Interviewer: The target is an HxlR-type helix-turn-helix domain protein from Eubacteriales, and the binder is an antibody Fv.

The target sequence is MKPQTTMTEGFKLIHDIFRLRWIPEIISTIGEGYHGYNEILSQIDFLSNTELNRKLKVLLERNVIDKKESEGYYLNEFGEDLHHIFKHFSDMSDKYLT

The starting design is VH: QVQLLQGGAGLLKPSETLSLTCAVYGGSLSDYNWSWIRQPPGKGLEWIGEIVNESITFYNPSLESRISISVDTSKNQVFLRVRFVTAADTAVYFCSGIDLLDDEGVMKDIWGQGTMVTVSS VL: DIVMTQSPLSLPVTPGEPASISCRSSQSLLNPYGNNNLVWYLQKPGQAPHLLIYLASNRDSGVPGRFSGSGSGTDFTLKISRVEVEDVGVYYCMQFSSVTYTFGQGTKLEIK

Predicted complex (target, then binder):
């Protein structure tokens, strides 16, 4: 455990992941059942193959997703939690920013 | 306005390690994917590699065994190392910050002015 | 890797005349959403490359209207409707449709 407070570290971790372009959209797309590379790519406007390659490696190395050989990409437990948080942000946007 | 200032040694002997720096002013390392691209004299552009999220790297497979890209967040700098250089590594080396496409489909990039690196034969 | 092939490699032109540069890719750059992941750069003498066109046809901010891009899939064209002296340099196409970025060989535009 780092000497910093747990809340501050949790916020920094989540912020570091969500600040990257396409990460929330990719997590949500996988969480909605799109597991194949081309499936994910087709669901997100302006996401290029190169950028998807970049962000999938980020998500793998940050332990947000797992790759299942021949089946595609799946959220692990951390990824499911992030997806839930992102859905809350989406709900808040619908409720408070329209 | 983001600006890139390149530095590092420009003249090397074979087998030495090339070390280049790219200092970022007026912006954050987190705003772009940071690439290195090189251009041998009289030849075209060759992508060397890229660092994303300050730690996750992608390398041109032809150079991968000799390349290291890293960042120093306290200095807002990006680094390139190329080990075991030969005369074939003689080139102008550019650093570039690339934001491929935003959610409106707009691309942005910024480039340093390049550092000429000569490896004696 | 996706191989990018440009033609011509050398393009002497008279100021005021049009110019056209071809770029072909070894694989389609058209993504499932319908975007072509193709960029045009200009490298003026002694300078770094400068972005001209992205997504095959979108001009970057500040790029003169005489530059236009077209094409889809594997065949792309950059056109300059009236070449000016400041357009001298080497033009590169680049793909961003794979793990690597790859460039065409370059087309050197010269005033004759």
């Amino acid at each position: 455990m780092k000497p910093q407070t747990t809340m501050t570290e949790g916020f920094k971790l989540i912020h570091d992941i969500f600040r990257l372009r396409w990460i929330p959209e990719i997590i949500s797309t996988i969480g909605e059942g799109y597991h194949g590379y081309n499936e994910i790519l087709s669901q997100i406007d302006f996401l290029s193959n190169t950028e998807l390659n970049r962000k999938l490696k980020v998500l793998l190395e940050r332990n947000v997703i797992d790759k299942k050989e021949s089946e595609g990409y799946y959220l692990n437990e951390f990824g499911e939690d992030l997806h839930h948080i992102f859905k809350h942000f989406s709900d808040m946007s619908d409720k408070y920013l329209t | 306005q983001v600006q890139l200032l390149q530095g590092g040694a420009g003249l090397l002997k074979p087998s030495e390690t090339l070390s280049l720096t790219c200092a970022v002013y007026g912006g954050s390392l987190s705003d772009y994917n940071w690439s290195w691209i090189r251009q041998p004299p009289g030849k075209g552009l060759e992508w060397i590699g890229e660092i994303v999220n300050e730690s996750i790297t992608f390398y041109n497979p032809s150079l991968e065994s000799r390349i290291s890209i890293s960042v120093d967040t306290s200095k807002n700098q990006v680094f390139l190392r190329v080990r075991f250089v030969t005369a074939a590594d003689t080139a102008v080396y550019f650093c570039s910050g690339i934001d491929l496409l935003d959610d409106e489909g707009v691309m942005k990039d910024i480039w340093g002015q390049g550092t000429m690196v000569t490896v004696s034969s | 890797d996706i191989v990018m092939t440009q033609s011509p490699l050398s393009l002497p032109v008279t100021p005021g005349e049009p110019a056209s540069i071809s770029c072909r890719s070894s694989q389609s750059l058209l993504n499932p959403y319908g975007n072509n992941n193709l960029v045009w750069y200009l490298q003026k003498p002694g300078q770094a490359p400068h972005l001209l066109i992205y997504l095959a046809s979108n001009r970057d901010s500040g790029v003169p209207g005489r530059f236009s891009g077209s094409g889809s899939g594997t065949d792309f064209t950059l056109k300059i409707s009236r070449v000016e002296v400041e357009d001298v340099g080497v033009y590169y196409c680049m793909q961003f449709s794979s793990v690597t970025y790859t460039f065409g060989q370059g087309t050197k535009l010269e005033i004759k």

What does the site look like?

Designer: It has a basic patch, including Arg19, Arg21, Arg54, Lys57 and Arg62, and a loop carrying Asp45 and Phe46 that leads into a helix at Asn49 and Thr50. Binder residues are marked VH or VL, unmarked ones are the target's, and numbering is sequential along each chain. All structures and binding outcomes here are computed, not measured.

Interviewer: VH Thr57 hydrogen-bonds to Lys57 through its backbone, VL Pro32 rests on Leu41 and Ser42, and VL Tyr33 on Asp45. Are VH Thr57Asp, VL Pro32Ile and VL Tyr33Asn tolerated together?

Designer: No, predicted affinity falls sharply, with no reliable pose. Losing two rings may deprive the light-chain loop of shape and packing. The starting design stays.

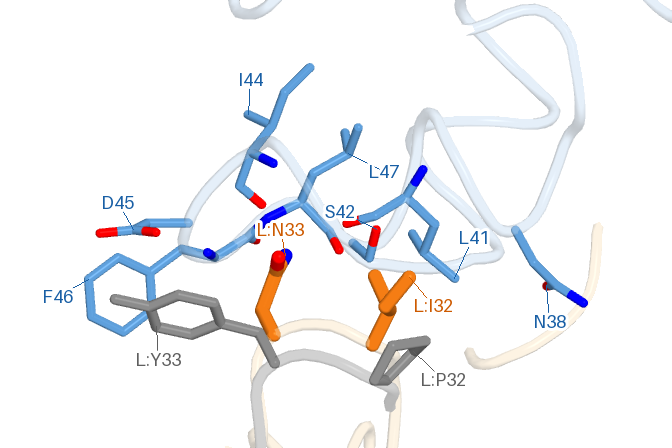
VL Tyr33Asn and Pro32Ile are overlaid on the earlier pose near Leu41, Ser42 and Asp45, with old side chains gray, new ones orange and target residues blue. These views use one predicted model apiece and draw its polar contacts as dashes; the text counts only contacts that most of the models share.

Interviewer: VH Ile56 lies against Lys57 and Val58, while VL Asn35 grazes Phe46. Assume VH Ile56Phe and VL Asn35Phe are introduced. Does binding drop?

Designer: Yes, it's predicted to drop steeply. No dependable pose emerges, so contacts can't explain why.

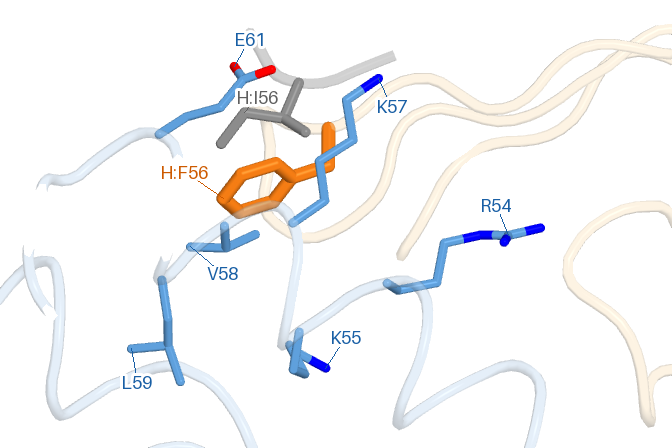
VH Ile56Phe is overlaid on the earlier pose near Lys57 and Val58.

Interviewer: VH Asn53 contacts Leu20 and hydrogen-bonds to Arg62. How does binding shift, if at all, with VH Asn53Gly, VH Ile56Phe and VL Asn35Phe?

Designer: It shifts upward in the prediction, making this the best design so far. VH Phe56 nestles against Leu20, Val58 and Arg62, and VL Phe35 against Phe46 and Ser48. Elsewhere, VL gains hydrogen bonds while VH loses some. The same phenylalanines fare badly without VH Gly53, which only skims Arg19 and Leu20, so glycine probably provides the room or flexibility they need.

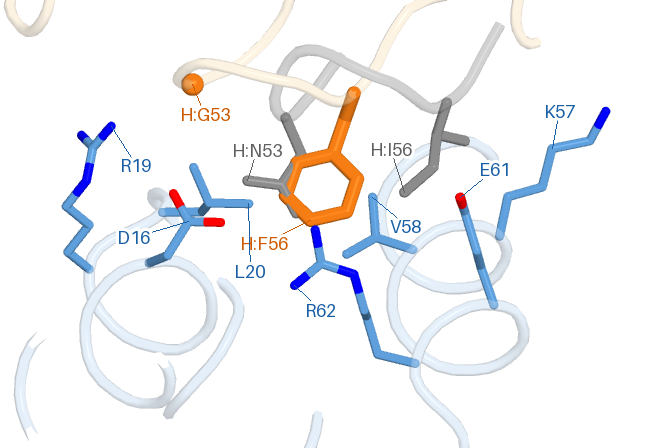
VH Ile56Phe and Asn53Gly appear beside Leu20, Val58 and Arg62.

Interviewer: In that new design, VH Asp99 forms a salt bridge with Arg21, and the VL Ser98 backbone bonds to Thr50. Is VH Asp99Tyr with VL Ser98Lys bad news?

Designer: Yes, modelled binding weakens. Lysine keeps the backbone bond, but tyrosine merely leans on Arg21, so the lost charge pair is the likelier cause.

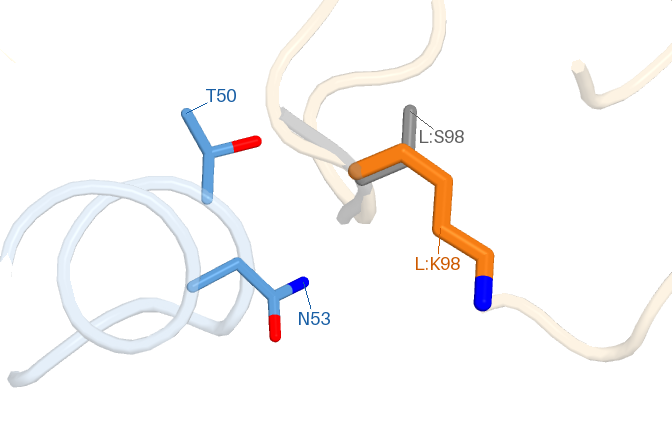
VL Ser98Lys appears beside Thr50 and Asn53.

Interviewer: VH Glu50 pairs with Arg54, while VL Tyr33 hydrogen-bonds to Asp45 and lies against it and Phe46. Do VH Glu50Leu and VL Tyr33Phe hurt?

Designer: Yes, predicted binding suffers badly, and the pose is uncertain. Both substitutions remove a polar partner for a charged target residue, which may be the cost.

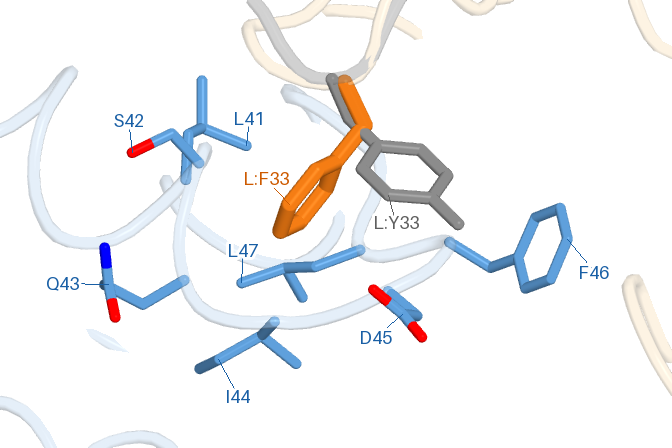
VL Tyr33Phe is overlaid on the earlier pose near Asp45 and Phe46.

Interviewer: VL Asn31 hydrogen-bonds to Asn49 and the Leu47 backbone. Is VL Asn31Asp tolerated alongside VH Gly53Asn and VH Phe56Ile, which undo the changes near Leu20?

Designer: No, predicted affinity falls, and the binder sits differently. VL Asp31 meets Trp22 and Phe46, VH Asn53 bonds to Tyr73, and VH Ile56 touches Tyr37. With everything rearranged, no single substitution can be blamed.

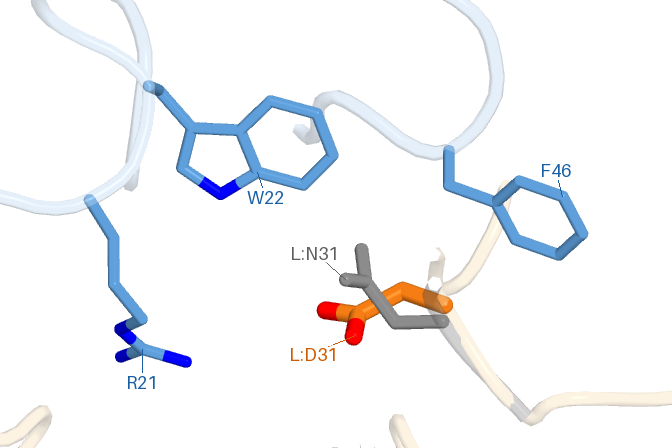
VL Asn31Asp appears near Trp22 and Phe46, with the old binder overlaid on the new pose.

Interviewer: VH Ser30 and VH Gly53 brush Arg19, and VL Thr100 brushes Thr50. Suppose they become VH Ser30Phe, VH Gly53Ala and VL Thr100Val. Does binding drop?

Designer: Yes, it's predicted to drop. Phenylalanine rests on Arg19, alanine's backbone bonds to it, and valine has no lasting contact. Those contacts don't explain the decline, though glycine's flexibility may be missed.

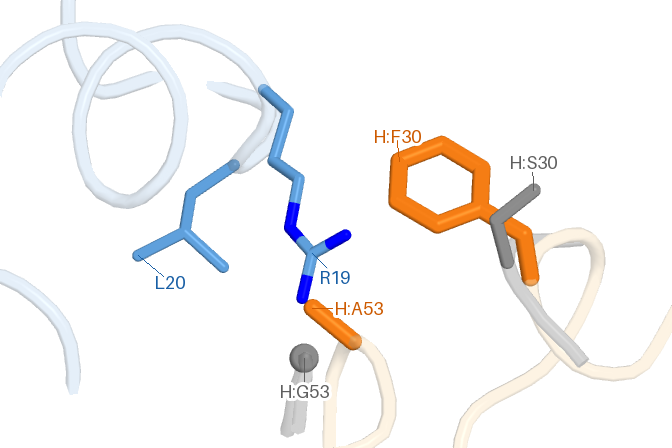
VH Gly53Ala and Ser30Phe appear beside Arg19 and Leu20.

Interviewer: VL Asn37 hydrogen-bonds to Asn49, VL Phe96 covers Ser48, and the backbones of VL Phe96 and VL Ser98 bond to Thr50. How does binding shift with VL Asn37His, Phe96Ser and Ser98Tyr?

Designer: It shifts far downward in the prediction, leaving no trustworthy pose. Together, these size changes probably disturb the close fit around Ser48 through Thr50.

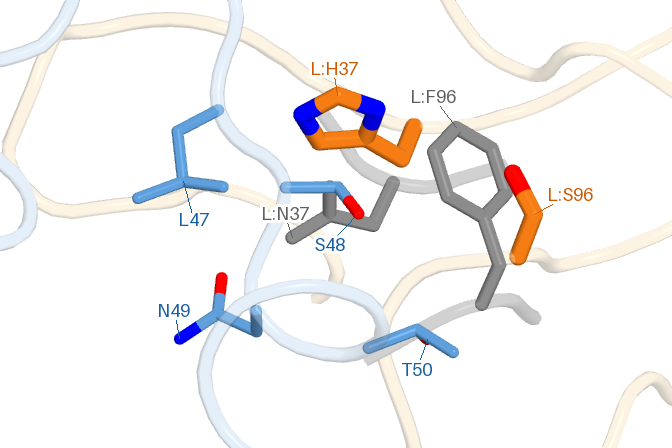
VL Phe96Ser and Asn37His appear beside Ser48, Asn49 and Thr50.

Interviewer: VH Asp102 skims Arg21, Trp22 and Phe46, and the VL Ser97 backbone bonds to Thr50 and Asn53. Are VH Asp102Glu and VL Ser97Gly bad news?

Designer: Yes, very bad for predicted binding, with no settled pose. Glycine might loosen a backbone that needs to hold its hydrogen bonds, but the longer acid could also contribute.

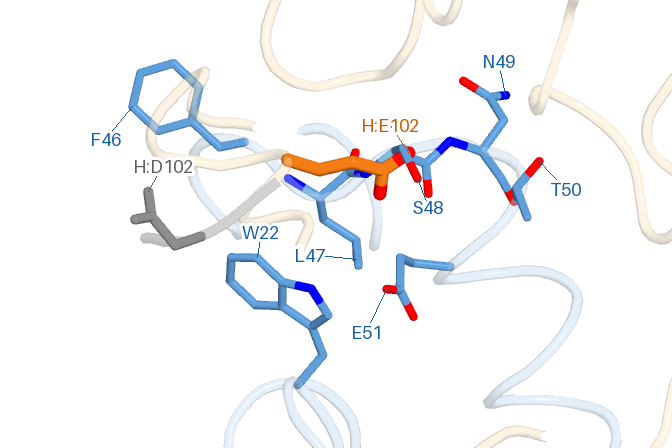
VH Asp102Glu is overlaid on the earlier pose near Trp22 and Phe46.

Interviewer: VH Thr57 now lacks a stable contact, and VL Tyr33 still meets Asp45 and Phe46. Do VH Thr57Lys and VL Tyr33Arg hurt?

Designer: No, predicted binding rises greatly, and this mutant becomes the best design so far. VL Arg33 forms a salt bridge with Asp45, lies along Leu41 and Ser42, and hydrogen-bonds to the Ser42 backbone. Its reach and charge probably explain the gain, since VH Lys57 makes no steady contact, but neither substitution is tested alone.

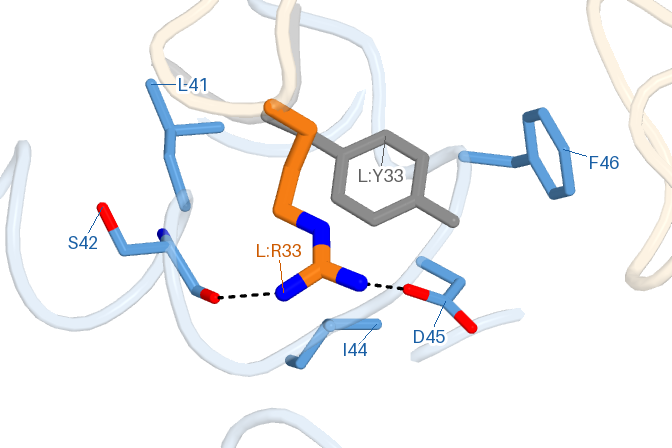
VL Tyr33Arg appears beside Leu41, Ser42 and Asp45.

Interviewer: With both carried forward, VH Asp99 still pairs with Arg21, VL Asn37 bonds to Asn49, and VL Thr100 grazes Thr50. Are VH Asp99Asn, VL Asn37Val and VL Thr100Met tolerated?

Designer: No, much predicted affinity is lost. VH Asn99 loses steady contact, valine touches Ser48 without bonding to Asn49, and methionine hardly reaches Arg54. The missing salt bridge and hydrogen bond are the likely costs.

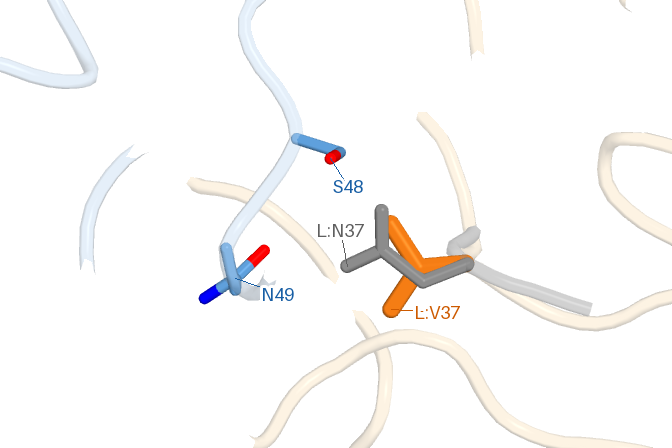
VL Asn37Val appears beside Ser48 and Asn49.

Interviewer: VL Arg33 holds Asp45, and VL Phe35 covers Phe46 and Ser48. Assume both revert, through VL Arg33Tyr and Phe35Asn. Does binding drop?

Designer: Yes, it's expected to drop heavily, and no reliable pose remains. The heavy-chain changes apparently can't make up for losing both the charge pair and the aromatic packing.

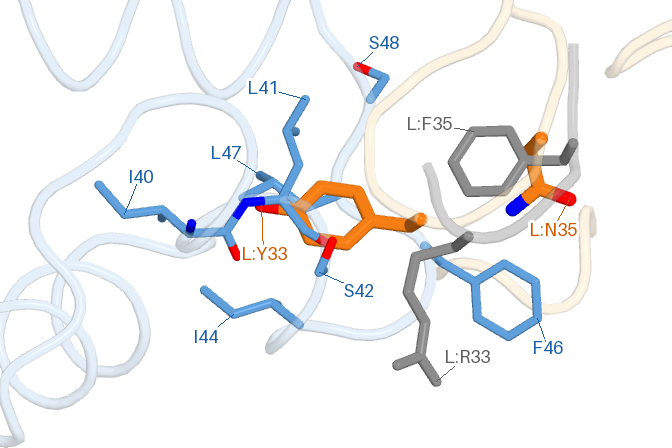
VL Arg33Tyr and Phe35Asn are overlaid on the earlier pose near Ser42, Phe46 and Ser48.

Interviewer: VH Phe58 lies against Arg54 and Lys57, while VH Asp103 skims Arg21, Trp22 and Phe46. Which way, if any, do VH Phe58Tyr and Asp103Phe shift binding?

Designer: Far downward, by prediction, with the pose unresolved. The added hydroxyl or the new bulky ring may fit poorly, but I can't separate them.

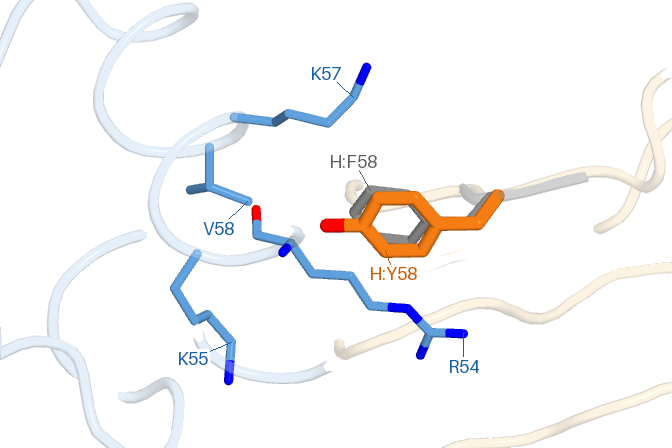
VH Phe58Tyr is overlaid on the earlier pose near Arg54 and Lys57.

Interviewer: VH Asn33 brushes Glu51 and Arg54, VH Leu101 presses on Phe46, and VH Asp102 lies loosely nearby. Are VH Asn33Trp, Leu101Phe and Asp102Ser bad news?

Designer: Yes, computed binding is much weaker. Without a credible pose, crowding by the two larger side chains is only a guess.

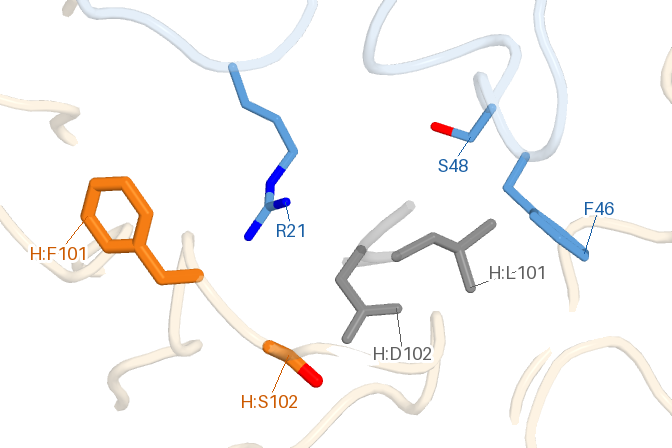
VH Leu101Phe and Asp102Ser are overlaid on the earlier pose near Arg21 and Phe46.

Interviewer: VH Gly105 just reaches Phe46, and VL Arg33 engages Leu41, Ser42 and Asp45. Does VH Gly105Leu with VL Arg33Tyr hurt?

Designer: Yes, predicted binding suffers severely, with no clear pose. That again fits an important role for the arginine, although leucine could also distort the heavy-chain loop.

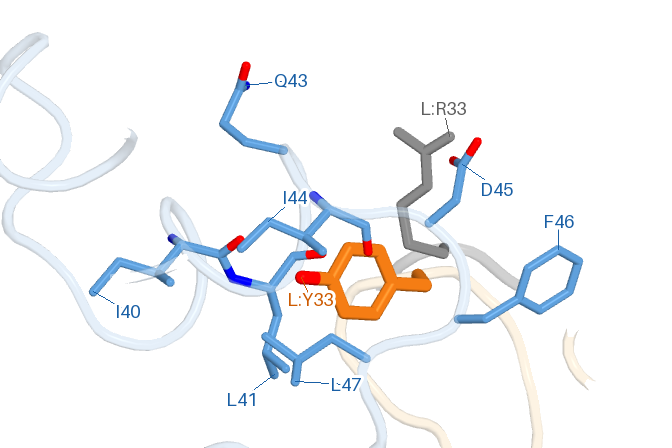
VL Arg33Tyr is overlaid on the earlier pose near Leu41 and Asp45.

Interviewer: VH Ser55 hydrogen-bonds to Arg62, and VL Phe96 contacts Ser48 and Thr50. Are VH Ser55Ile and VL Phe96Tyr tolerated?

Designer: No, modelled affinity falls a long way. Tyrosine preserves its predecessor's contacts, but isoleucine meets Asp16 instead of Arg62, and VL Ser97 loses its bond to the Thr50 backbone. Those losses may outweigh new backbone bonds from VL Tyr96 to Thr50 and VH Gly53 to Arg19.

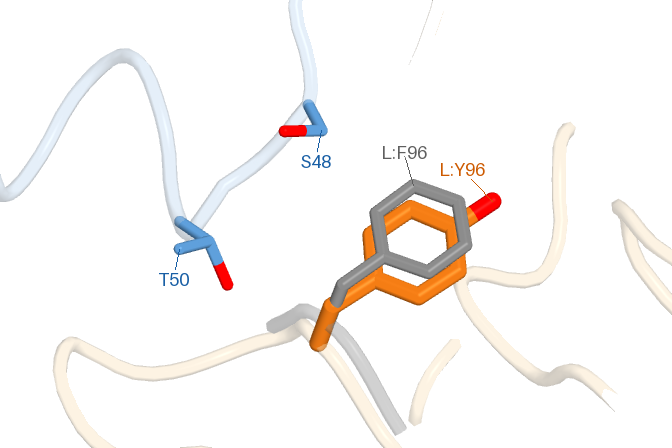
VL Phe96Tyr appears beside Ser48 and Thr50.

Interviewer: VH Asp103 lightly touches Arg21, Trp22 and Phe46, while VL Asn31 bonds to Leu47 and Asn49. Given VH Asp103Lys and VL Asn31Lys, does binding drop?

Designer: Yes, it's predicted to drop sharply. Yet VH Lys103 meets Trp22 and pairs with Glu25, and VL Lys31 bonds to the Ile44 and Leu47 backbones. Perhaps these can't replace the lost bond to Asn49 and that between the VL Ser97 and Thr50 backbones.

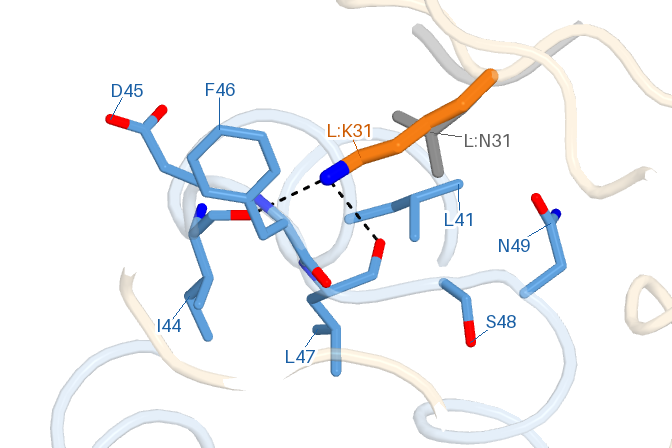
VL Asn31Lys appears beside Ile44, Leu47 and Asn49.

Interviewer: Take those same two residues, plus VH Gly105 at the edge of Phe46. How does binding shift with VH Asp103Ile, VH Gly105Ser and VL Asn31Pro?

Designer: Strongly downward in the prediction, without a dependable pose. Proline can't reproduce asparagine's side-chain hydrogen bonds, which is one plausible cause.

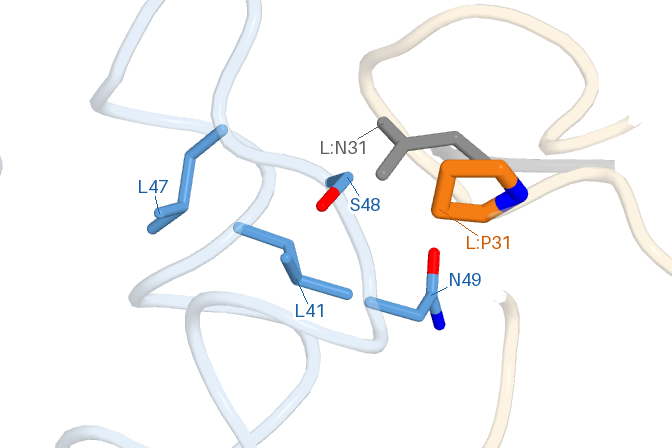
VL Asn31Pro is overlaid on the earlier pose near Leu47 and Asn49.

Interviewer: Which design comes out best overall?

Designer: The one carrying VH Asn53Gly, Ile56Phe and Thr57Lys with VL Tyr33Arg and Asn35Phe. It's predicted to bind far better than the start, with a confidently modelled interface.

Its sequence is VH: QVQLLQGGAGLLKPSETLSLTCAVYGGSLSDYNWSWIRQPPGKGLEWIGEIVGESFKFYNPSLESRISISVDTSKNQVFLRVRFVTAADTAVYFCSGIDLLDDEGVMKDIWGQGTMVTVSS VL: DIVMTQSPLSLPVTPGEPASISCRSSQSLLNPRGFNNLVWYLQKPGQAPHLLIYLASNRDSGVPGRFSGSGSGTDFTLKISRVEVEDVGVYYCMQFSSVTYTFGQGTKLEIK

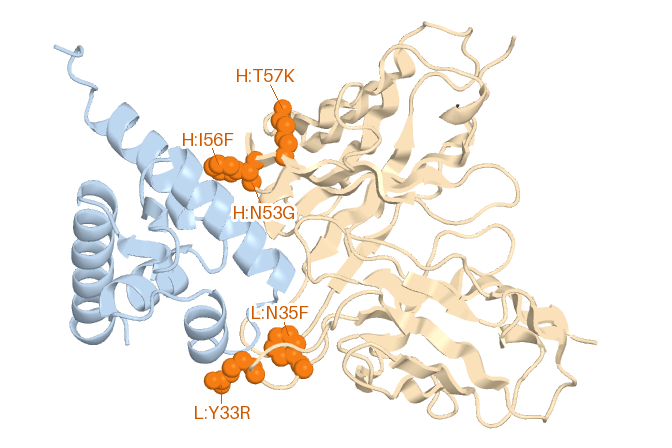
The final complex shows the target in pale blue and the binder in pale orange, with side chains that differ from the start as orange spheres.

Interviewer: What does this target want from a binder?

Designer: The predictions favor matched charges: VH Glu50 facing Arg54, VH Asp99 facing Arg21, and VL Arg33 reaching Asp45. They favor nonpolar packing from VL Phe35 and VH Leu101 on Phe46, VH Phe58 along Arg54 and Lys57, and VH Phe56 on Leu20 and Val58, provided VH Gly53 accompanies it.

They also favor compact polar side chains, with VL Asn31 and VL Asn37 bonding to Asn49 and VH Ser55 to Arg62, and an undisturbed backbone from VL Phe96 to VL Ser98 against Thr50.

They argue against removing the salt bridges, trading those hydrogen bonds for bulk, or enlarging lightly contacting residues in the third heavy-chain binding loop. Since the substitutions come in groups, most of these individual preferences remain inferences.